Q: A loop tyrosine stands out at this site, lying against two helices of a 90-residue minibinder. The target is the menaquinol-cytochrome c reductase cytochrome b/c subunit from Thermoflavimicrobium, or possibly one domain of it.

Target: MKVVKYLGTALIGTGLLFGCSPEKPQEKDTTFVQEKQSAEEKLYQNYCLNCHGEQLRGGYGPGLQKVGRKYTEKEIQTIIEKGMGKMPAQNYIPKEEQLQLAKWLANQK

Starting binder: SEMFRMMEEFEREFFLYFLENYDPRNISEEEFREIHEELQERFFEMLDRYLEEQIEDEEERREARRMLAIEFNRMEFRFHARVDELMQQQ

Predicted starting complex, target first:
């Protein structure tokens, strides 16, 4: 299969300016700042965000900003695996990722 | 791609199956979870069969499955939201 070129970098138009900027054309410092999302935040984005909202504030499902005050890590893992109420089981998420999510959520107090 | 068309067809057909077998305006929370469990079971059975046919390398199959599980989560959310909308129609 042909690799999609990531050619959606139509922003390369700024690349012209970038290439004409001898001061800091290739430091990439700005790029690093944009990629500081933790692994657990990425898992949340991939599996939880649609229901539980940005910044854990809720949406279709309840907010999770203080979920670690209500549930232990083990209880959260069980909820992810088996579901609760209208939240379906998420047992298709790899177990290691379930554990990472549960630990991270248990620290939300 | 062929995989994404297969997923779109699956999503459509499962929703029709749901409408044929359930009254969306009268579903318990337990039934709602059971429907999602069936969605998961059928989808991953289809996916694993397809990946086994299309990808020889086992490690490559596992990585593809992991990435497509993320796409399944999006499909499951769409299904959840659509059923919930139907439950509120009155």
């Amino acid at each position: 299969m042909k690799v999609v070129k990531y050619l959606g970098t139509a922003l390369i138009g700024t690349g012209l300016l970038f290439g004409c900027s001898p001061e800091k054309p290739q430091e990439k410092d700005t790029t690093f700042v944009q990629e500081k999302q933790s692994a657990e935040e990425k898992l949340y984005q991939n599996y939880c965000l649609n229901c539980h909202g940005e910044q854990l504030r809720g949406g279709y499902g309840p907010g999770l900003q203080k979920v670690g005050r209500k549930y232990t890590e083990k209880e959260i893992q069980t909820i992810i695996e088996k579901g609760m109420g209208k939240m379906p089981a998420q047992n298709y998420i790899p177990k290691e990722e379930q554990l990472q999510l549960a630990k991270w959520l248990a620290n939300q107090k | 791609s062929e995989m994404f068309r297969m997923m779109e067809e699956f999503e459509r057909e499962f929703f029709l199956y749901f409408l044929e077998n359930y009254d969306p305006r009268n579903i318990s929370e337990e039934e709602f979870r059971e429907i999602h469990e069936e969605l998961q079971e059928r989808f991953f059975e289809m996916l694993d069969r397809y990946l086994e046919e299309q990808i020889e390398d086992e490690e490559e199959r596992r990585e593809a499955r992991r990435m497509l599980a993320i796409e399944f989560n999006r499909m499951e959310f769409r299904f959840h939201a659509r059923v919930d909308e139907l439950m509120q129609q009155q």

How do they meet?

A: All structures and binding outcomes here are computed, not measured. That tyrosine is the target's Tyr92. Binder helix 2 follows the target loop from Gly85 to Tyr92, while helix 3 also covers target Tyr47, Cys51 and Tyr60. Each mutant is built on and compared with the reference, the best design so far, initially the starting binder.

Q: What happens with binder Arg33 to Glu and Gln40 to Val in helix 2, plus Arg66 to His in helix 3?

A: The mutant ranks far worse. In the reference, Arg33 and Gln40 hydrogen-bond to the target backbone at Gly85 and Ala89, and Arg66 forms a salt bridge with target Glu97. The mutant cannot be placed reliably, so its contacts are unknown.

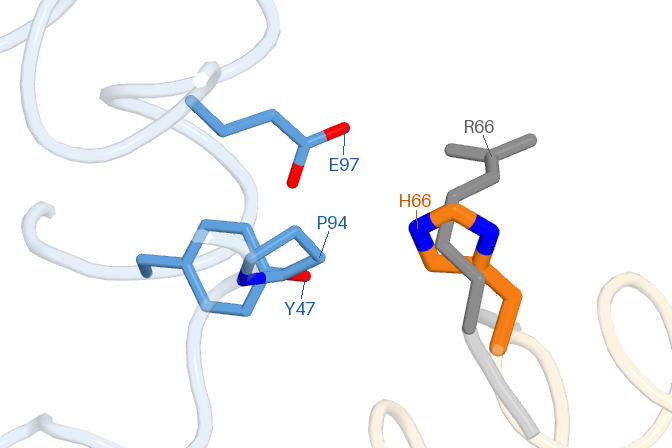
Arg66 to His overlaid on the reference pose, with the old side chain gray, the new one orange, and target Tyr47, Pro94 and Glu97 blue. Each close-up shows one of several predicted models, with close polar atoms joined by dashes; the description keeps to bonds found in a majority of the models.

Q: And Glu29 to Arg and Phe32 to Asn in helix 2, with Arg66 to Glu?

A: This also ranks far worse. Glu29's packing on target Gly85 and Lys86 nearly vanishes, as does Phe32's on Lys86. Glu66 puts a negative charge beside target Glu97, probably turning attraction into repulsion, and binder Asp84 loses its salt bridge to Lys86.

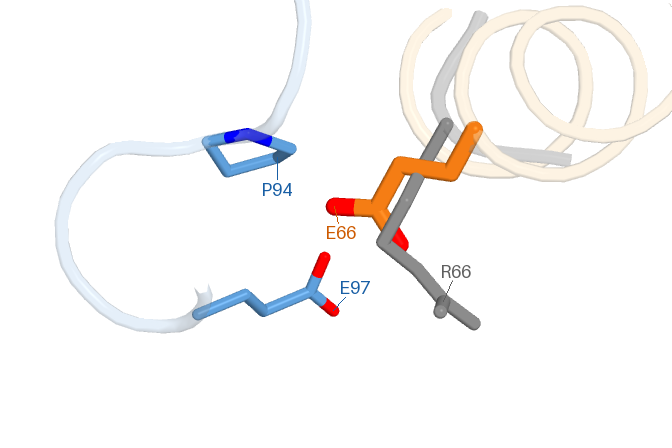
Arg66 to Glu beside target Pro94 and Glu97.

Q: What about Arg33 to Pro, with Phe72 to Leu and Glu76 to Ala in helix 3?

A: They rank far worse, with no dependable model of the complex. Phe72 normally rests on target Tyr92, while Glu76 hydrogen-bonds to that tyrosine and touches target Pro88. Alanine cannot make that bond, and proline may distort helix 2 besides giving up the bond to target Gly85.

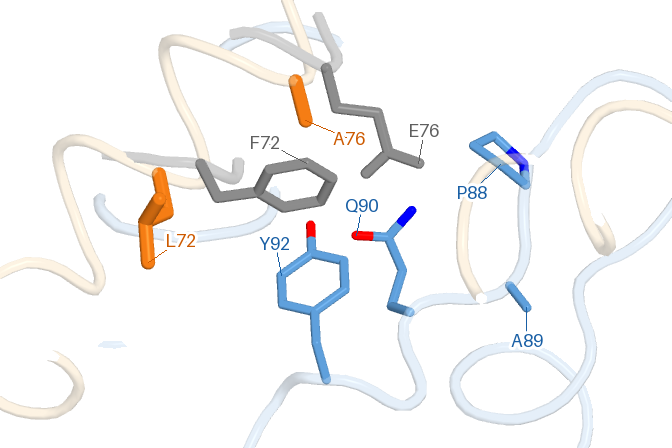
Glu76 to Ala and Phe72 to Leu on the reference pose, near target Pro88 and Tyr92.

Q: How do Ile70 to Ala and Phe77 to Lys, both in helix 3, fare?

A: The pair ranks far worse. Ile70 covers target Asn46 and Tyr47, and Phe77 lies against target Asn50, Cys51 and Tyr60, whereas their replacements only graze the surface. The binder shifts and trades contacts, and the new ones apparently cannot replace the lost hydrophobic packing.

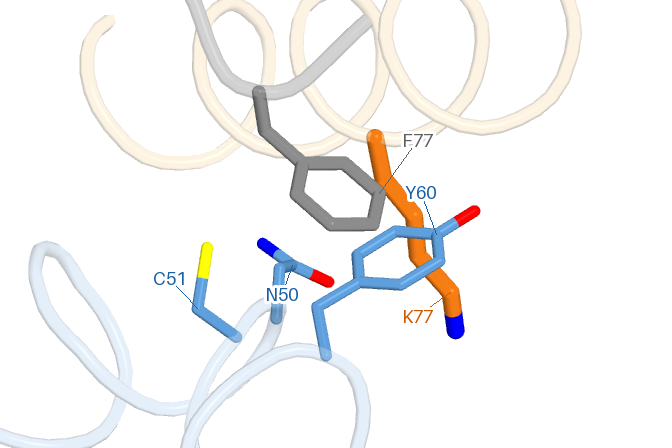
Phe77 to Lys beside target Asn50, Cys51 and Tyr60.

Q: Phe32 to Leu with Gln40 to Trp?

A: That ranks far worse, and its placement is uncertain. Phe32's ring lies along target Lys86 in the reference, with Gln40 against target Ala89 and Tyr92. Tryptophan may be too bulky there, though its effect cannot be separated from leucine's.

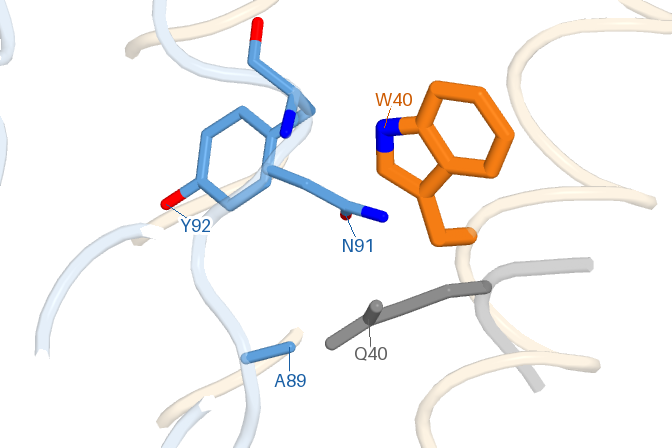
Gln40 to Trp near target Ala89, Asn91 and Tyr92.

Q: What of Phe44 to Glu in helix 2, Ile70 to Tyr and Glu76 to Lys?

A: Together they rank far worse, leaving no trustworthy contacts to read. Phe44 and Glu76 both meet target Tyr92 in the reference, so swapping a ring for an acid and reversing a charge could disrupt its surroundings. Tyr70 adds bulk where isoleucine meets target Asn46 and Tyr47.

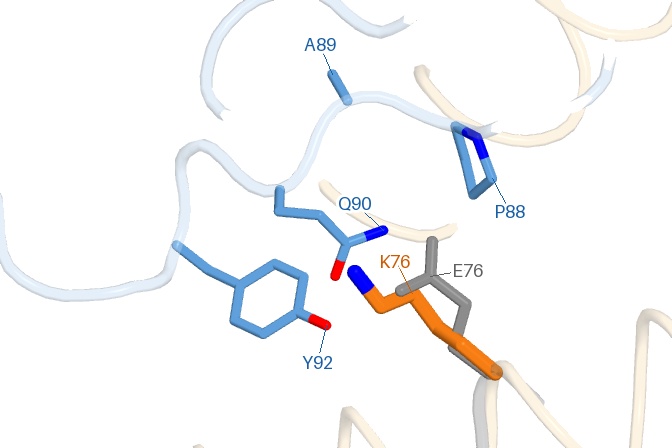
Glu76 to Lys on the reference pose, near target Pro88, Gln90 and Tyr92.

Q: And Glu29 to Lys, with Ala69 to Leu and Phe77 to Met in helix 3?

A: This mutant ranks far worse and has no clear docking position. Ala69 only brushes target Tyr47 and Tyr92, so it has little to lose. Lys29 may repel target Lys86, and methionine lacks the flat ring that Phe77 presents to target Cys51 and Tyr60.

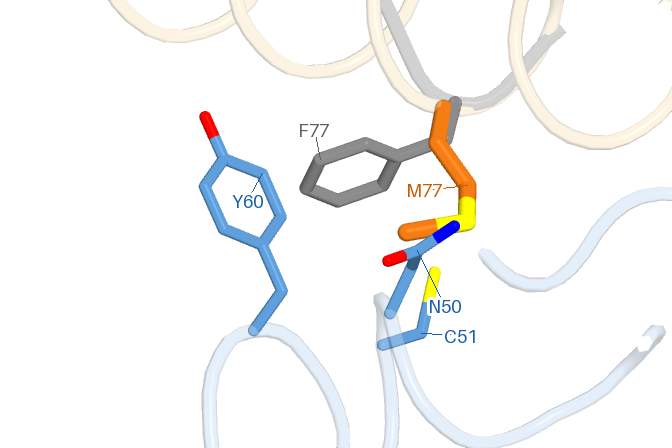
Phe77 to Met on the reference pose, near target Asn50, Cys51 and Tyr60.

Q: Arg66 to Asn together with Glu76 to Val?

A: Again the ranking is far worse, with the bound arrangement unresolved. Neutral asparagine cannot keep the salt bridge to target Glu97, nor valine the hydrogen bond to target Tyr92. Either mutation could contribute.

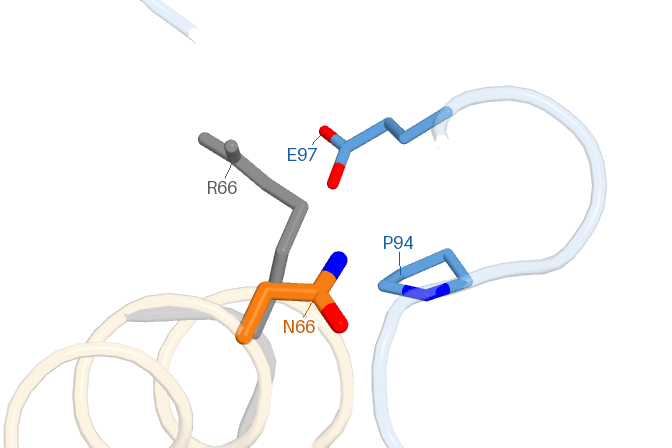
Arg66 to Asn on the reference pose, near target Pro94 and Glu97.

Q: What about Glu29 to Asp, Gln40 to Ala and Ala69 to Arg?

A: This ranks far better, and all three carry forward into the new reference. Arg69 lies against target Tyr47, Tyr92 and Pro94, a surface alanine hardly reaches. Its long chain and flat guanidinium group plausibly suit those rings, although no mutant isolates it. Asp29 keeps only the contact with target Gly85, Ala40 gives up glutamine's contacts, and binder Arg33 gains packing on target Gly83, Met84 and Met87. The improvement comes despite binder Arg66 losing its bridge to Glu97, Glu76 its bond to Tyr92, and His80 its packing on Lys86.

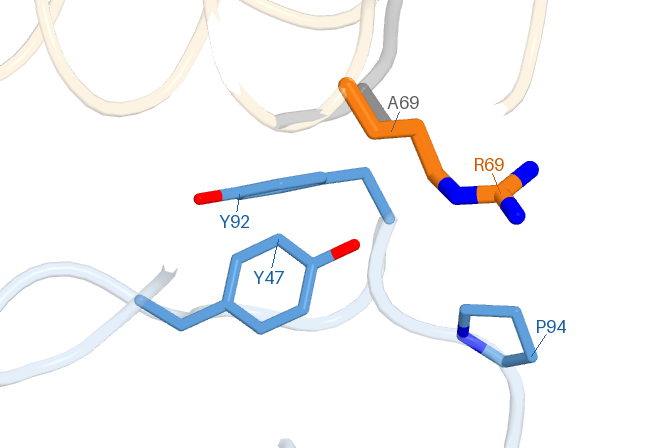
Ala69 to Arg beside target Tyr47, Tyr92 and Pro94.

Q: How does Phe32 to Leu do with Phe77 to His and Asp84 to Asn in helix 3?

A: It ranks far worse. Each replacement keeps its target partners: Lys86 for Leu32, Asn50, Cys51 and Tyr60 for His77, and Tyr60 for Asn84. Binder Arg33 and His80 lose some packing while polar contacts appear elsewhere, so the contacts do not readily explain so large a drop.

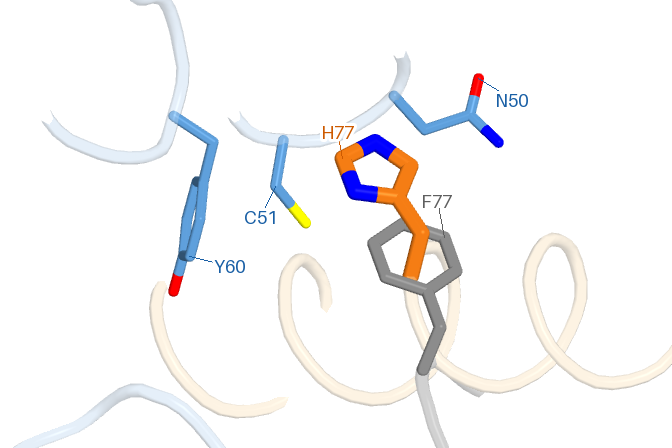
Phe77 to His beside target Asn50, Cys51 and Tyr60.

Q: Arg33 to Val and Asp84 to Phe?

A: These rank far worse. Valine is too short to follow the target loop across Gly83, Met84 and Met87, and its side chain cannot hydrogen-bond to Gly85. Phe84 still touches target Tyr60 but loses aspartate's hydrogen bond. Reach and polarity may both matter.

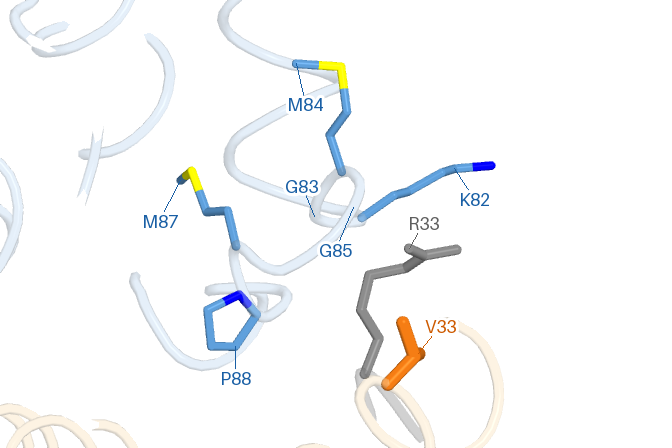
Arg33 to Val near target Gly83, Met84, Gly85 and Met87.

Q: And Asp29 to Glu with Glu76 to Arg?

A: The result ranks far worse and cannot be positioned with confidence. Position 29, by target Gly85, merely regains its starting residue. Glu76 touches target Pro88 and hydrogen-bonds to Gln90 in this reference, so a longer, positive side chain there is the likelier cause.

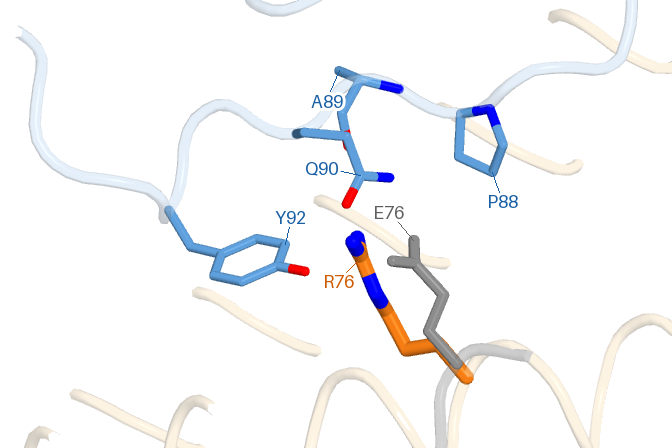
Glu76 to Arg on the reference pose, near target Pro88, Gln90 and Tyr92.

Q: What about Asp84 to Glu and the binder's own Met87 to Lys, near the end of helix 3?

A: The ranking is about the same, so the reference stays. Glu84 exchanges aspartate's contacts with target Tyr60 for a salt bridge to target Lys86. Lys87 brings a like charge near that lysine, which methionine only skims, and binder Phe32 loses its packing there. Gains and losses may cancel.

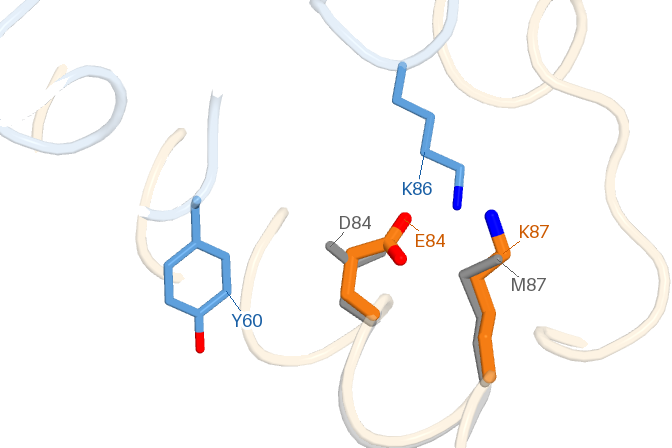
Asp84 to Glu and Met87 to Lys beside target Tyr60 and Lys86.

Q: Ile70 to Ser and Asn73 to Leu, in helix 3?

A: That pair ranks far worse, without a credible bound structure. Ile70 touches target Asn46, and Asn73 hydrogen-bonds to the target's Tyr47 backbone and to Tyr92. Leucine is similar to asparagine in size but cannot make those bonds, and serine offers less packing surface.

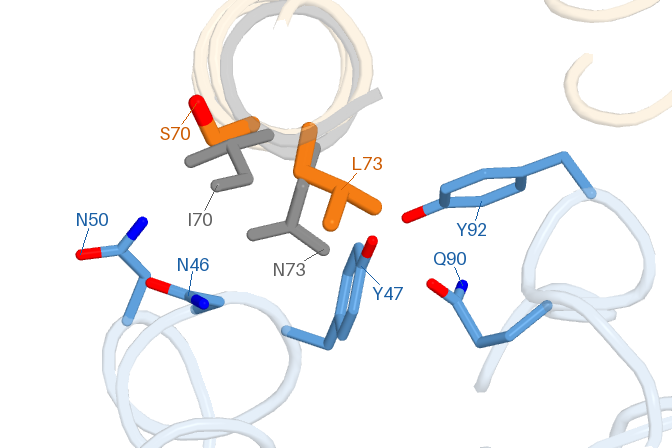
Asn73 to Leu and Ile70 to Ser on the reference pose, near target Asn46, Tyr47 and Tyr92.

Q: How about Asn73 to Ile with His80 to Tyr, further along that helix?

A: It too ranks far worse, and the docking is unclear. Isoleucine likewise lacks Asn73's amide. His80 sits against target Tyr60 and Pro88 and hydrogen-bonds to the Lys86 backbone, a fit the larger tyrosine may not reproduce.

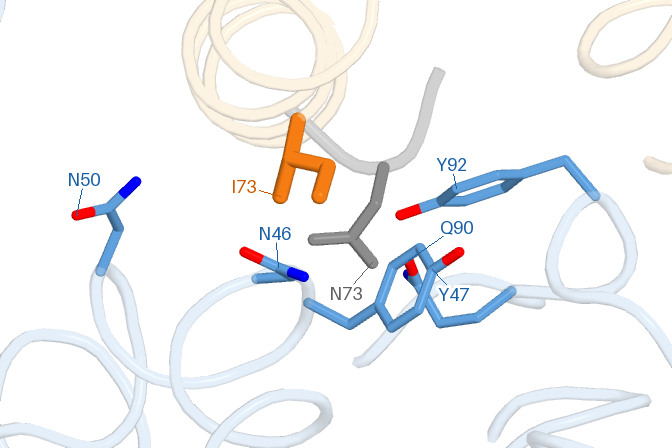
Asn73 to Ile near target Tyr47, Gln90 and Tyr92.

Q: And His36 to Gln in helix 2, with His80 to Asp?

A: Far worse is the ranking here too, with no reliable geometry. Both histidines lie against target Pro88 in the reference. Aromatic rings often pack well on proline, so removing both may leave it poorly covered.

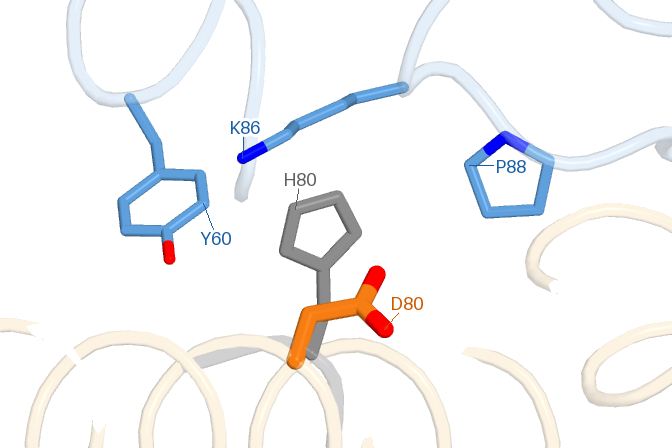
His80 to Asp on the reference pose, near target Tyr60, Lys86 and Pro88.

Q: What happens with Glu37 to Gln in helix 2 and binder Met87 to Gln?

A: This mutant ranks better and becomes the reference. Glu37 scarcely reaches target Ala89, whereas Gln37 hydrogen-bonds to target Asn91. Gln87 turns a glancing contact with target Lys86 into a hydrogen bond. Neutral amides seem to suit these polar edges, though either could supply the gain.

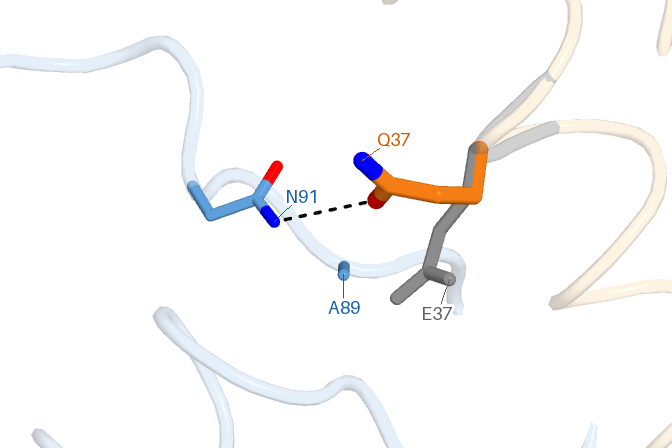
Glu37 to Gln beside target Ala89 and Asn91.

Q: Which design is best overall?

A: The one carrying Glu29 to Asp, Glu37 to Gln, Gln40 to Ala, Ala69 to Arg and Met87 to Gln. It ranks far better than the start, and its interface is predicted with confidence.

Final binder: SEMFRMMEEFEREFFLYFLENYDPRNISDEEFREIHQELAERFFEMLDRYLEEQIEDEEERREARRMLRIEFNRMEFRFHARVDELQQQQ

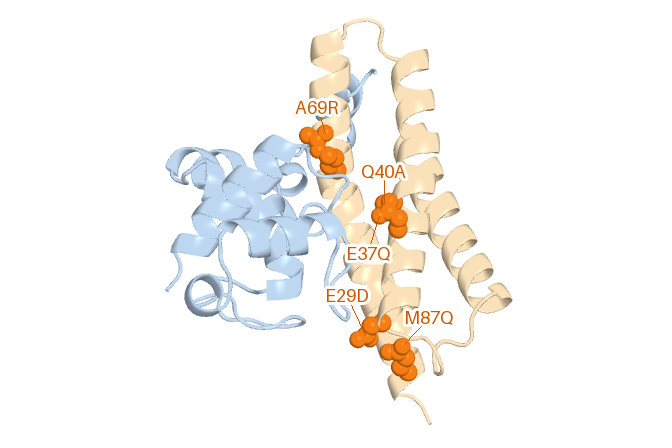
The final complex, with the target pale blue, the binder pale orange and side chains that differ from the start as orange spheres.

Q: So what does this target want from a binder?

A: On helix 3, the predictions favor a long Arg69 across the target's Tyr47, Tyr92 and Pro94, with the Asn73 amide bonding to Tyr47 and Tyr92. They also favor an acidic Glu76 by target Gln90, hydrophobic Ile70 on target Asn46, and the rings of Phe77 and His80 against target Tyr60. Binder position 84 accepts either acid, at least alongside Lys87.

On helix 2, they favor Arg33 stretched along the target loop around Gly85, a short Asp29, a small Ala40, and rings at 32 and 36 against target Lys86 and Pro88. Binder Phe44 and Phe72 flank target Tyr92, and glutamines at 37 and 87 add hydrogen bonds at the edges.

They disfavor aliphatic replacements at binder position 73, positive or nonpolar residues at 76, and losing Arg33 or Phe77. Because the mutations all come in groups, each single-position preference remains an inference.